# Side-chain preferences of a nanobody against an XRE-family transcriptional regulator

Target sequence: MSSTNYDTAKIKLERARQGKSIVQLAEEANLSPKTVIRIEHNKVIPRPQTVGKIAAALGKDIEEFIILETD

Starting nanobody sequence: AVQLQASGGGFVQPGGSLRLSCAASGFTFLLGTMGWFRQAPGKEREFVSAIRGSDGTTYYADSVKGRFTISRDNSKNTVYLQMNSLRAEDTATYYCARTKRLLVKNPDQEAEYAVWGQGTQVTVSS

The target was an XRE-family transcriptional regulator from Bacillota, or possibly one domain of it. The site lay mainly near its C-terminus, where acidic D61, E63 and E64 preceded a loop carrying hydrophobic I66, I67 and L68, with D7 and K10 nearby. The nanobody engaged this stretch chiefly through its CDR3 loop, combining side-chain packing with hydrogen bonds between the backbones. Residues are numbered sequentially along each chain.

All structures and outcomes reported here were computed, and none has been verified by measurement. Each candidate was made from, and compared with, the current lead, initially the starting nanobody.

## 1. Candidate L103F

The CDR3 swap L103F scored below the starting nanobody. Leucine had rested against target D61, E63 and E64, with its backbone hydrogen-bonded to that of E63. The candidate could not be placed reliably, so its contacts were unknown, but the larger, rigid ring may have fitted poorly here.

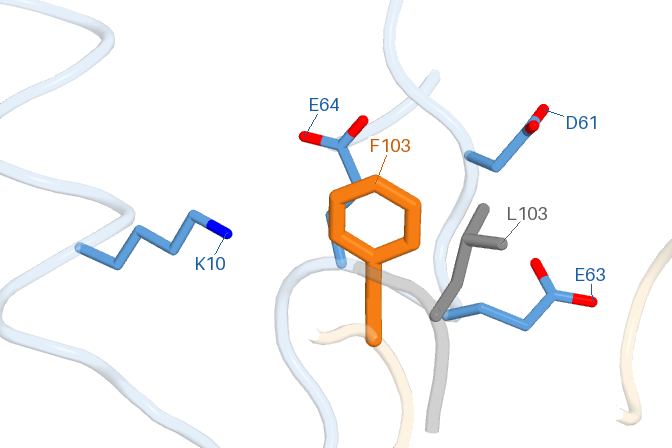
L103F beside target K10, D61, E63 and E64, with the old side chain in gray, the new one in orange and target residues in blue. Throughout, dashed lines are the polar contacts of just the one model drawn; the description keeps to bonds found in a majority of the models.

## 2. Candidate L102A/K105R

Together, L102A/K105R ranked lower than the current lead. Binder L102 had contacted target E63, I66 and L68 and shared a backbone hydrogen bond with I66, while binder K105 lay against E64. No dependable pose emerged. Shortening leucine to alanine plausibly removed hydrophobic packing, although this pair alone could not separate the swaps.

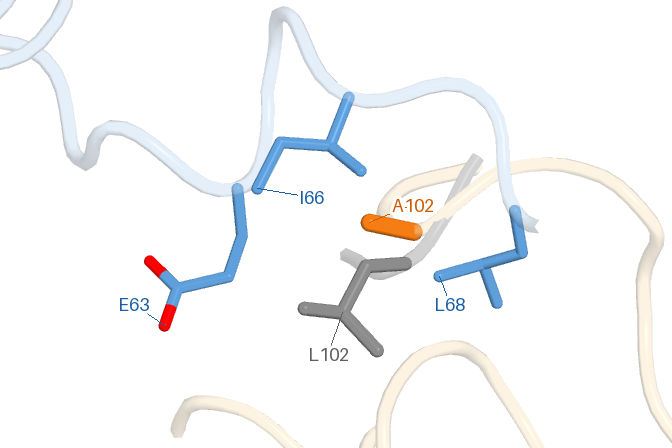
L102A with target E63, I66 and L68.

## 3. Candidate K105R

On its own, K105R was predicted to be tolerated, ranking about level with the current lead, and was not kept. Arginine preserved the contact with target E64 and added a salt bridge to it, without evident benefit. This pointed to L102A as the likelier cause of the preceding decline.

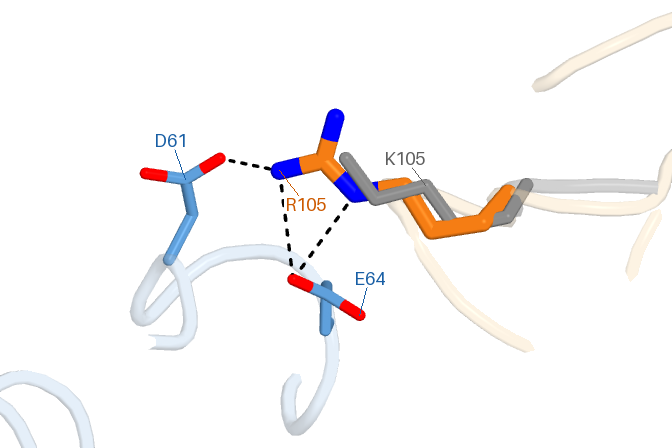
K105R with target D61 and E64.

## 4. Candidate R101I

R101I left the ranking essentially unchanged, and the current lead stayed. The CDR3 arginine had formed a salt bridge with target D7 and touched I66, but also lay against the like-charged K10. Isoleucine instead met target E64 and I67. Losing an attraction may have been offset by relief of repulsion and by the new packing.

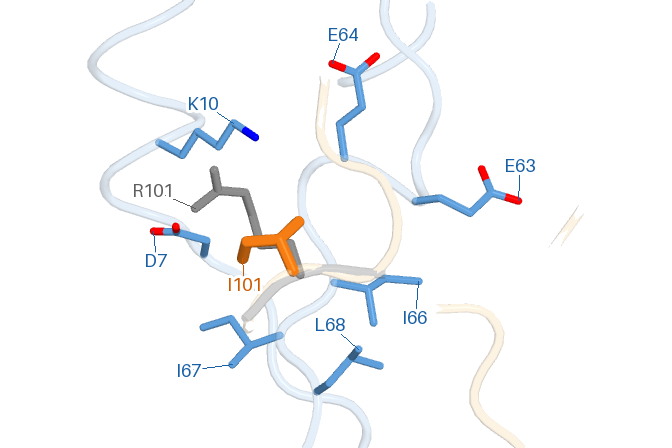
R101I among target D7, K10, E64, I66 and I67.

## 5. Candidate L102N

With L102N, the nanobody was predicted to bind much more weakly. Leucine had offered a nonpolar surface to target I66 and L68. The candidate's pose was uncertain, but asparagine is shorter and polar, and burying its amide against these side chains would probably cost hydration without supplying hydrogen-bond partners.

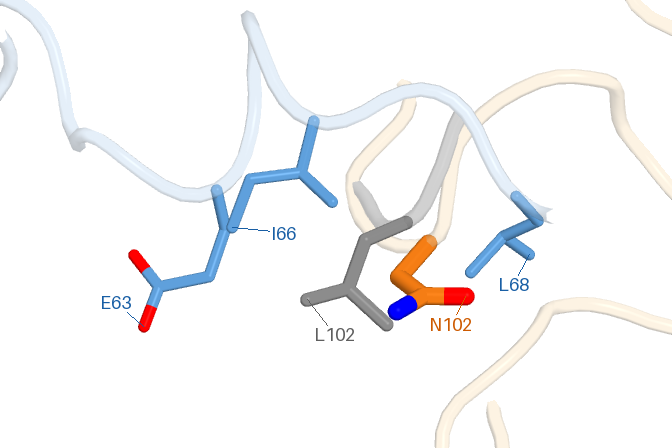
L102N laid onto the earlier design's pose, near target E63, I66 and L68.

## 6. Candidate L102F

L102F scored below the current lead. Phenylalanine retained hydrophobic character, yet no trustworthy arrangement replaced the leucine's contacts with target E63, I66 and L68. Hydrophobicity alone therefore seemed insufficient, and size and shape probably mattered too.

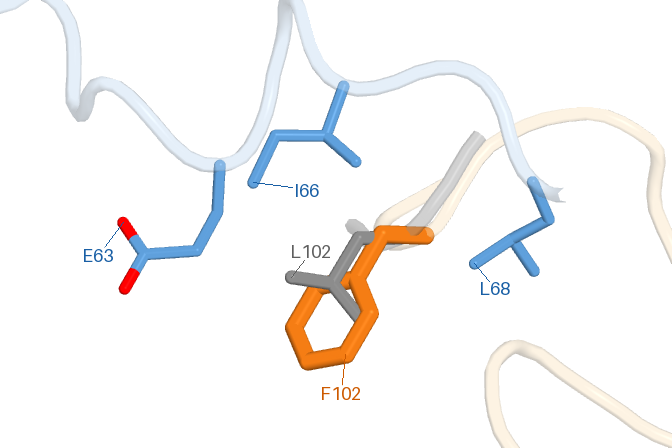
L102F beside target E63, I66 and L68.

## 7. Candidate K100Q/L103N

The double swap K100Q/L103N was predicted to be severely damaging. Binder K100 had lain along target I67, with a backbone hydrogen bond to L68, while binder L103 covered D61, E63 and E64. The swaps removed both a positive charge near an acidic target and a nonpolar packing surface. Either could have contributed, and the new contacts could not be assigned.

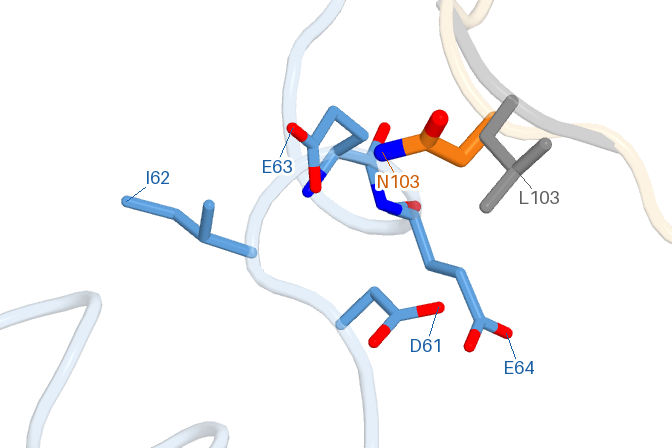
L103N superimposed on the earlier design's pose, with target D61, I62, E63 and E64.

## 8. Candidate R98K

R98K, at the base of CDR3, ranked far lower than the current lead. Arginine had leaned on target L68 and hydrogen-bonded to the backbone of E69, whereas the lysine variant had no well-defined pose. Because charge was conserved, the result suggested a need for arginine's reach and its flat, hydrogen-bonding guanidinium group.

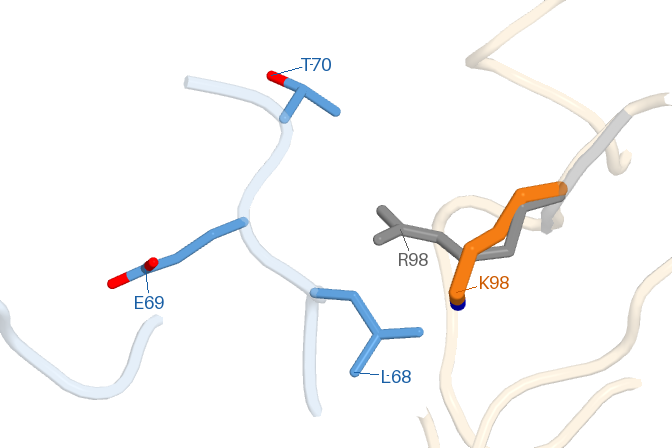
R98K laid onto the earlier design's pose, near target L68, E69 and T70.

## 9. Candidate R98K/L102V

Combining R98K/L102V gave a candidate that scored far below the current lead. Both original side chains had touched target L68, and their replacements could not be located with confidence. Valine's shorter, branched side chain might pack less well, but R98K alone had already caused a large drop, so the effect of L102V remained unresolved.

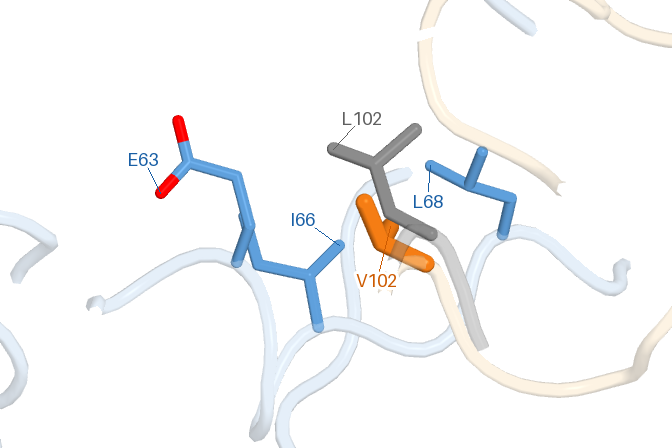
L102V with target E63, I66 and L68.

## 10. Candidate K105D

K105D was predicted to weaken binding. Lysine had sat against target E64, and aspartate reversed the charge facing this acidic patch. Repulsion was a reasonable explanation, consistent with the tolerance of arginine, although the modelled complex was too uncertain to show it.

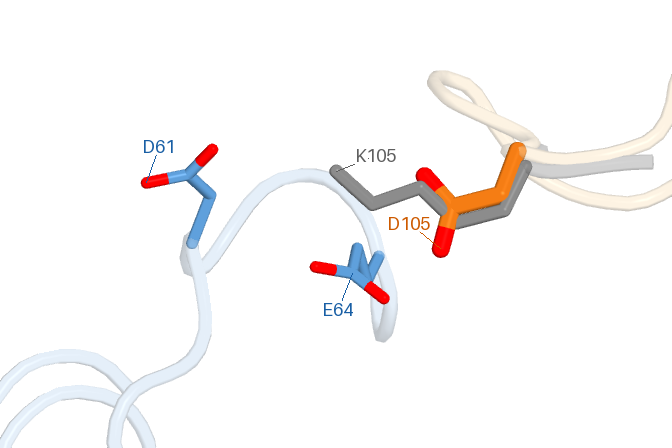
K105D beside target D61 and E64.

## 11. Candidate K100R/K105R

K100R/K105R scored above the current lead and replaced it. Binder R100 kept the contact with target I67 and the backbone bond to L68, while adding a salt bridge to D7. Binder R105 still lay against target E64 and now formed salt bridges with both D61 and E64. Arginine's longer reach probably suited these carboxylates. Since K105R alone had been neutral, the gain appeared to require K100R, either by itself or in combination.

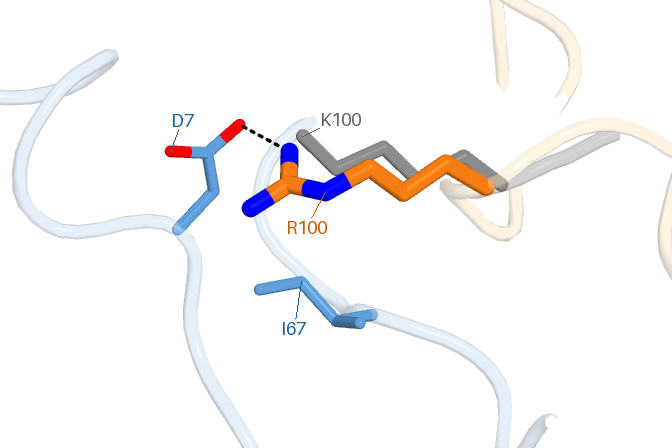
K100R with target D7 and I67.

## 12. Candidate R98Q/T99L

Against the new lead, R98Q/T99L ranked far lower. Binder R98 had engaged target L68 and the E69 backbone, whereas T99 had only grazed L68. No reliable complex was obtained. Loss of the arginine was a plausible cause, given R98K, but a contribution from T99L could not be excluded.

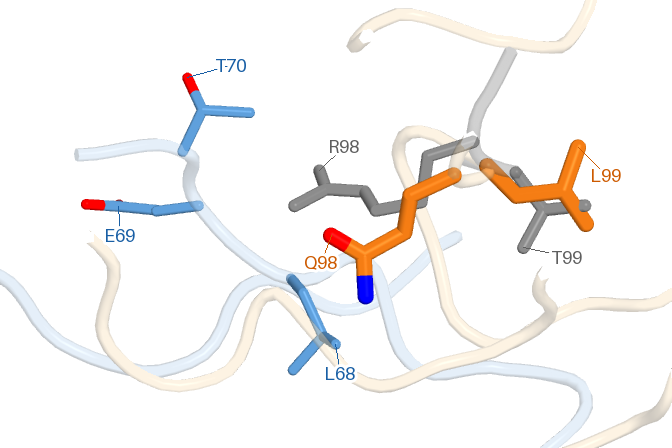
R98Q/T99L near target L68, E69 and T70.

## 13. Candidate R105Y

The R105Y candidate was predicted to bind more weakly than the current lead. Tyrosine maintained packing against target E64 but lost the salt bridges to D61 and E64. Taken with the lysine, arginine and aspartate variants, this suggested that the position benefited from positive charge beyond simple contact.

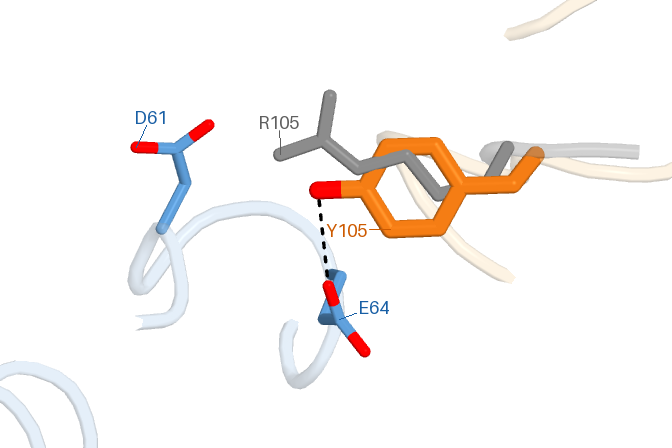
R105Y with target D61 and E64.

## 14. Candidate F29V

The CDR1 swap F29V was predicted to be advantageous and joined K100R/K105R in the current lead. Neither phenylalanine nor valine made persistent contact with the target, so the contacts did not explain the gain. An indirect effect on loop conformation was possible.

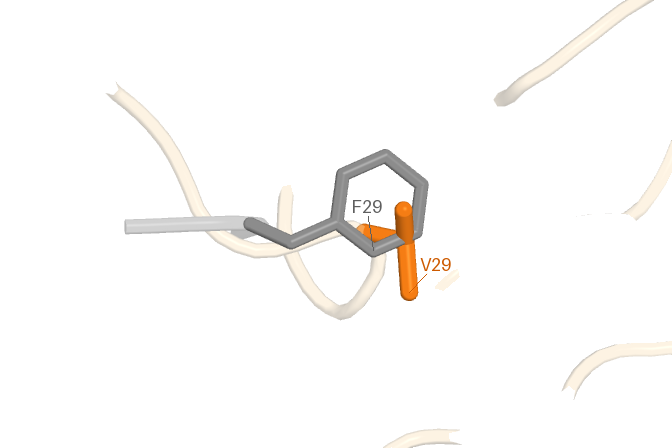
F29V, with no target residue close enough to be drawn.

## 15. Candidate R101I

Applied to the current lead, R101I ranked higher and was carried forward. Arginine had formed a salt bridge with target D7 and a hydrogen bond to the E64 backbone, while pressing against the positive K10. Isoleucine gave up these interactions and nestled against D7, E64, I66 and I67. Elsewhere, binder L31 lost its contact with target L68.

The same swap had been neutral in candidate 4. With binder R100 now pairing with D7, the charge at 101 may have become dispensable, leaving the benefits of packing and reduced repulsion. This remained an inference, since the backgrounds also differed at positions 29 and 105.

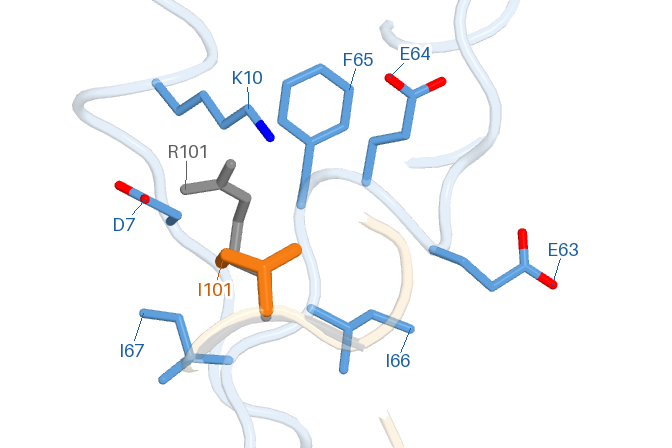
R101I among target D7, K10, E64, I66 and I67.

## 16. Candidate R98S

R98S scored far below the current lead. Serine made no lasting target contact, losing both the packing against L68 and the hydrogen bond to E69, presumably because it was too short. A backbone hydrogen bond appeared between binder framework residue V2 and target T70, but evidently did not compensate.

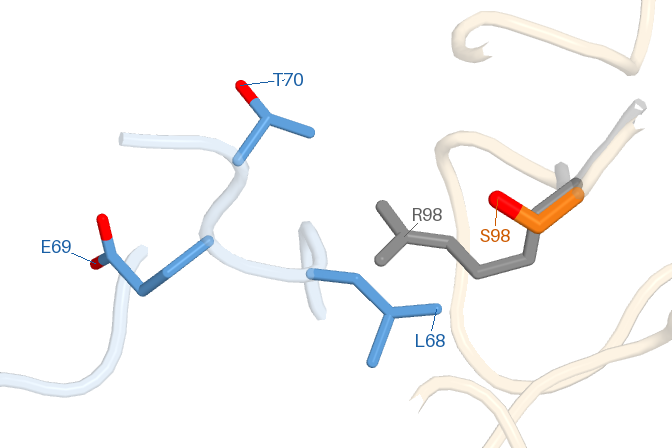
R98S beside target L68, E69 and T70.

## The final design and the preferences of the site

The best design was candidate 15: AVQLQASGGGFVQPGGSLRLSCAASGFTVLLGTMGWFRQAPGKEREFVSAIRGSDGTTYYADSVKGRFTISRDNSKNTVYLQMNSLRAEDTATYYCARTRILLVRNPDQEAEYAVWGQGTQVTVSS

It carried F29V/K100R/R101I/K105R, ranked far higher than the starting nanobody and had a confidently predicted interface.

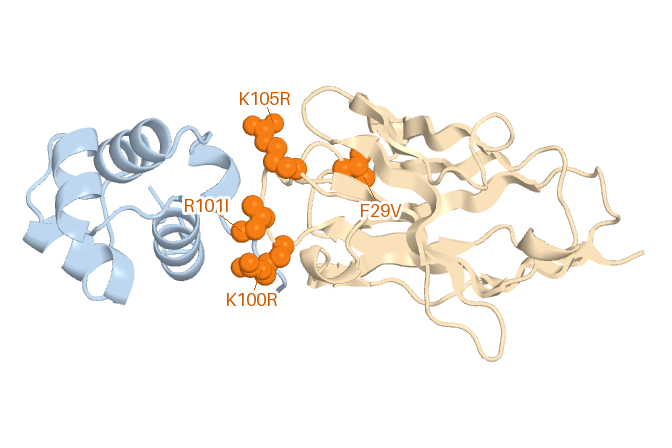
The final complex, with the target in pale blue, the binder in pale orange and side chains that differ from the start as orange spheres.

The predictions favored a CDR3 whose backbone at positions 100, 102 and 103 paired with target L68, I66 and E63, respectively, while binder V2 and V115 flanked target T70. Arginine was preferred at 98, where it met target L68 and the E69 backbone, and every candidate lacking it ranked far lower. Leucine suited 102 and 103. Arginines at 100 and 105 were favored together, the former reaching target D7 and the latter D61 and E64. In that setting, isoleucine was preferred at 101, near target K10. Valine at 29 helped without any steady target contact.

The predictions argued against replacing R98, even with lysine, against phenylalanine at 102 or 103, and against aspartate or tyrosine at 105. Asparagine, and probably alanine, were also unfavorable at 102, while asparagine at 103 was suspect but untested alone. Overall, they favored aliphatic side chains at binder positions 101 to 103, flanked by arginines able to reach the target's carboxylates and backbone.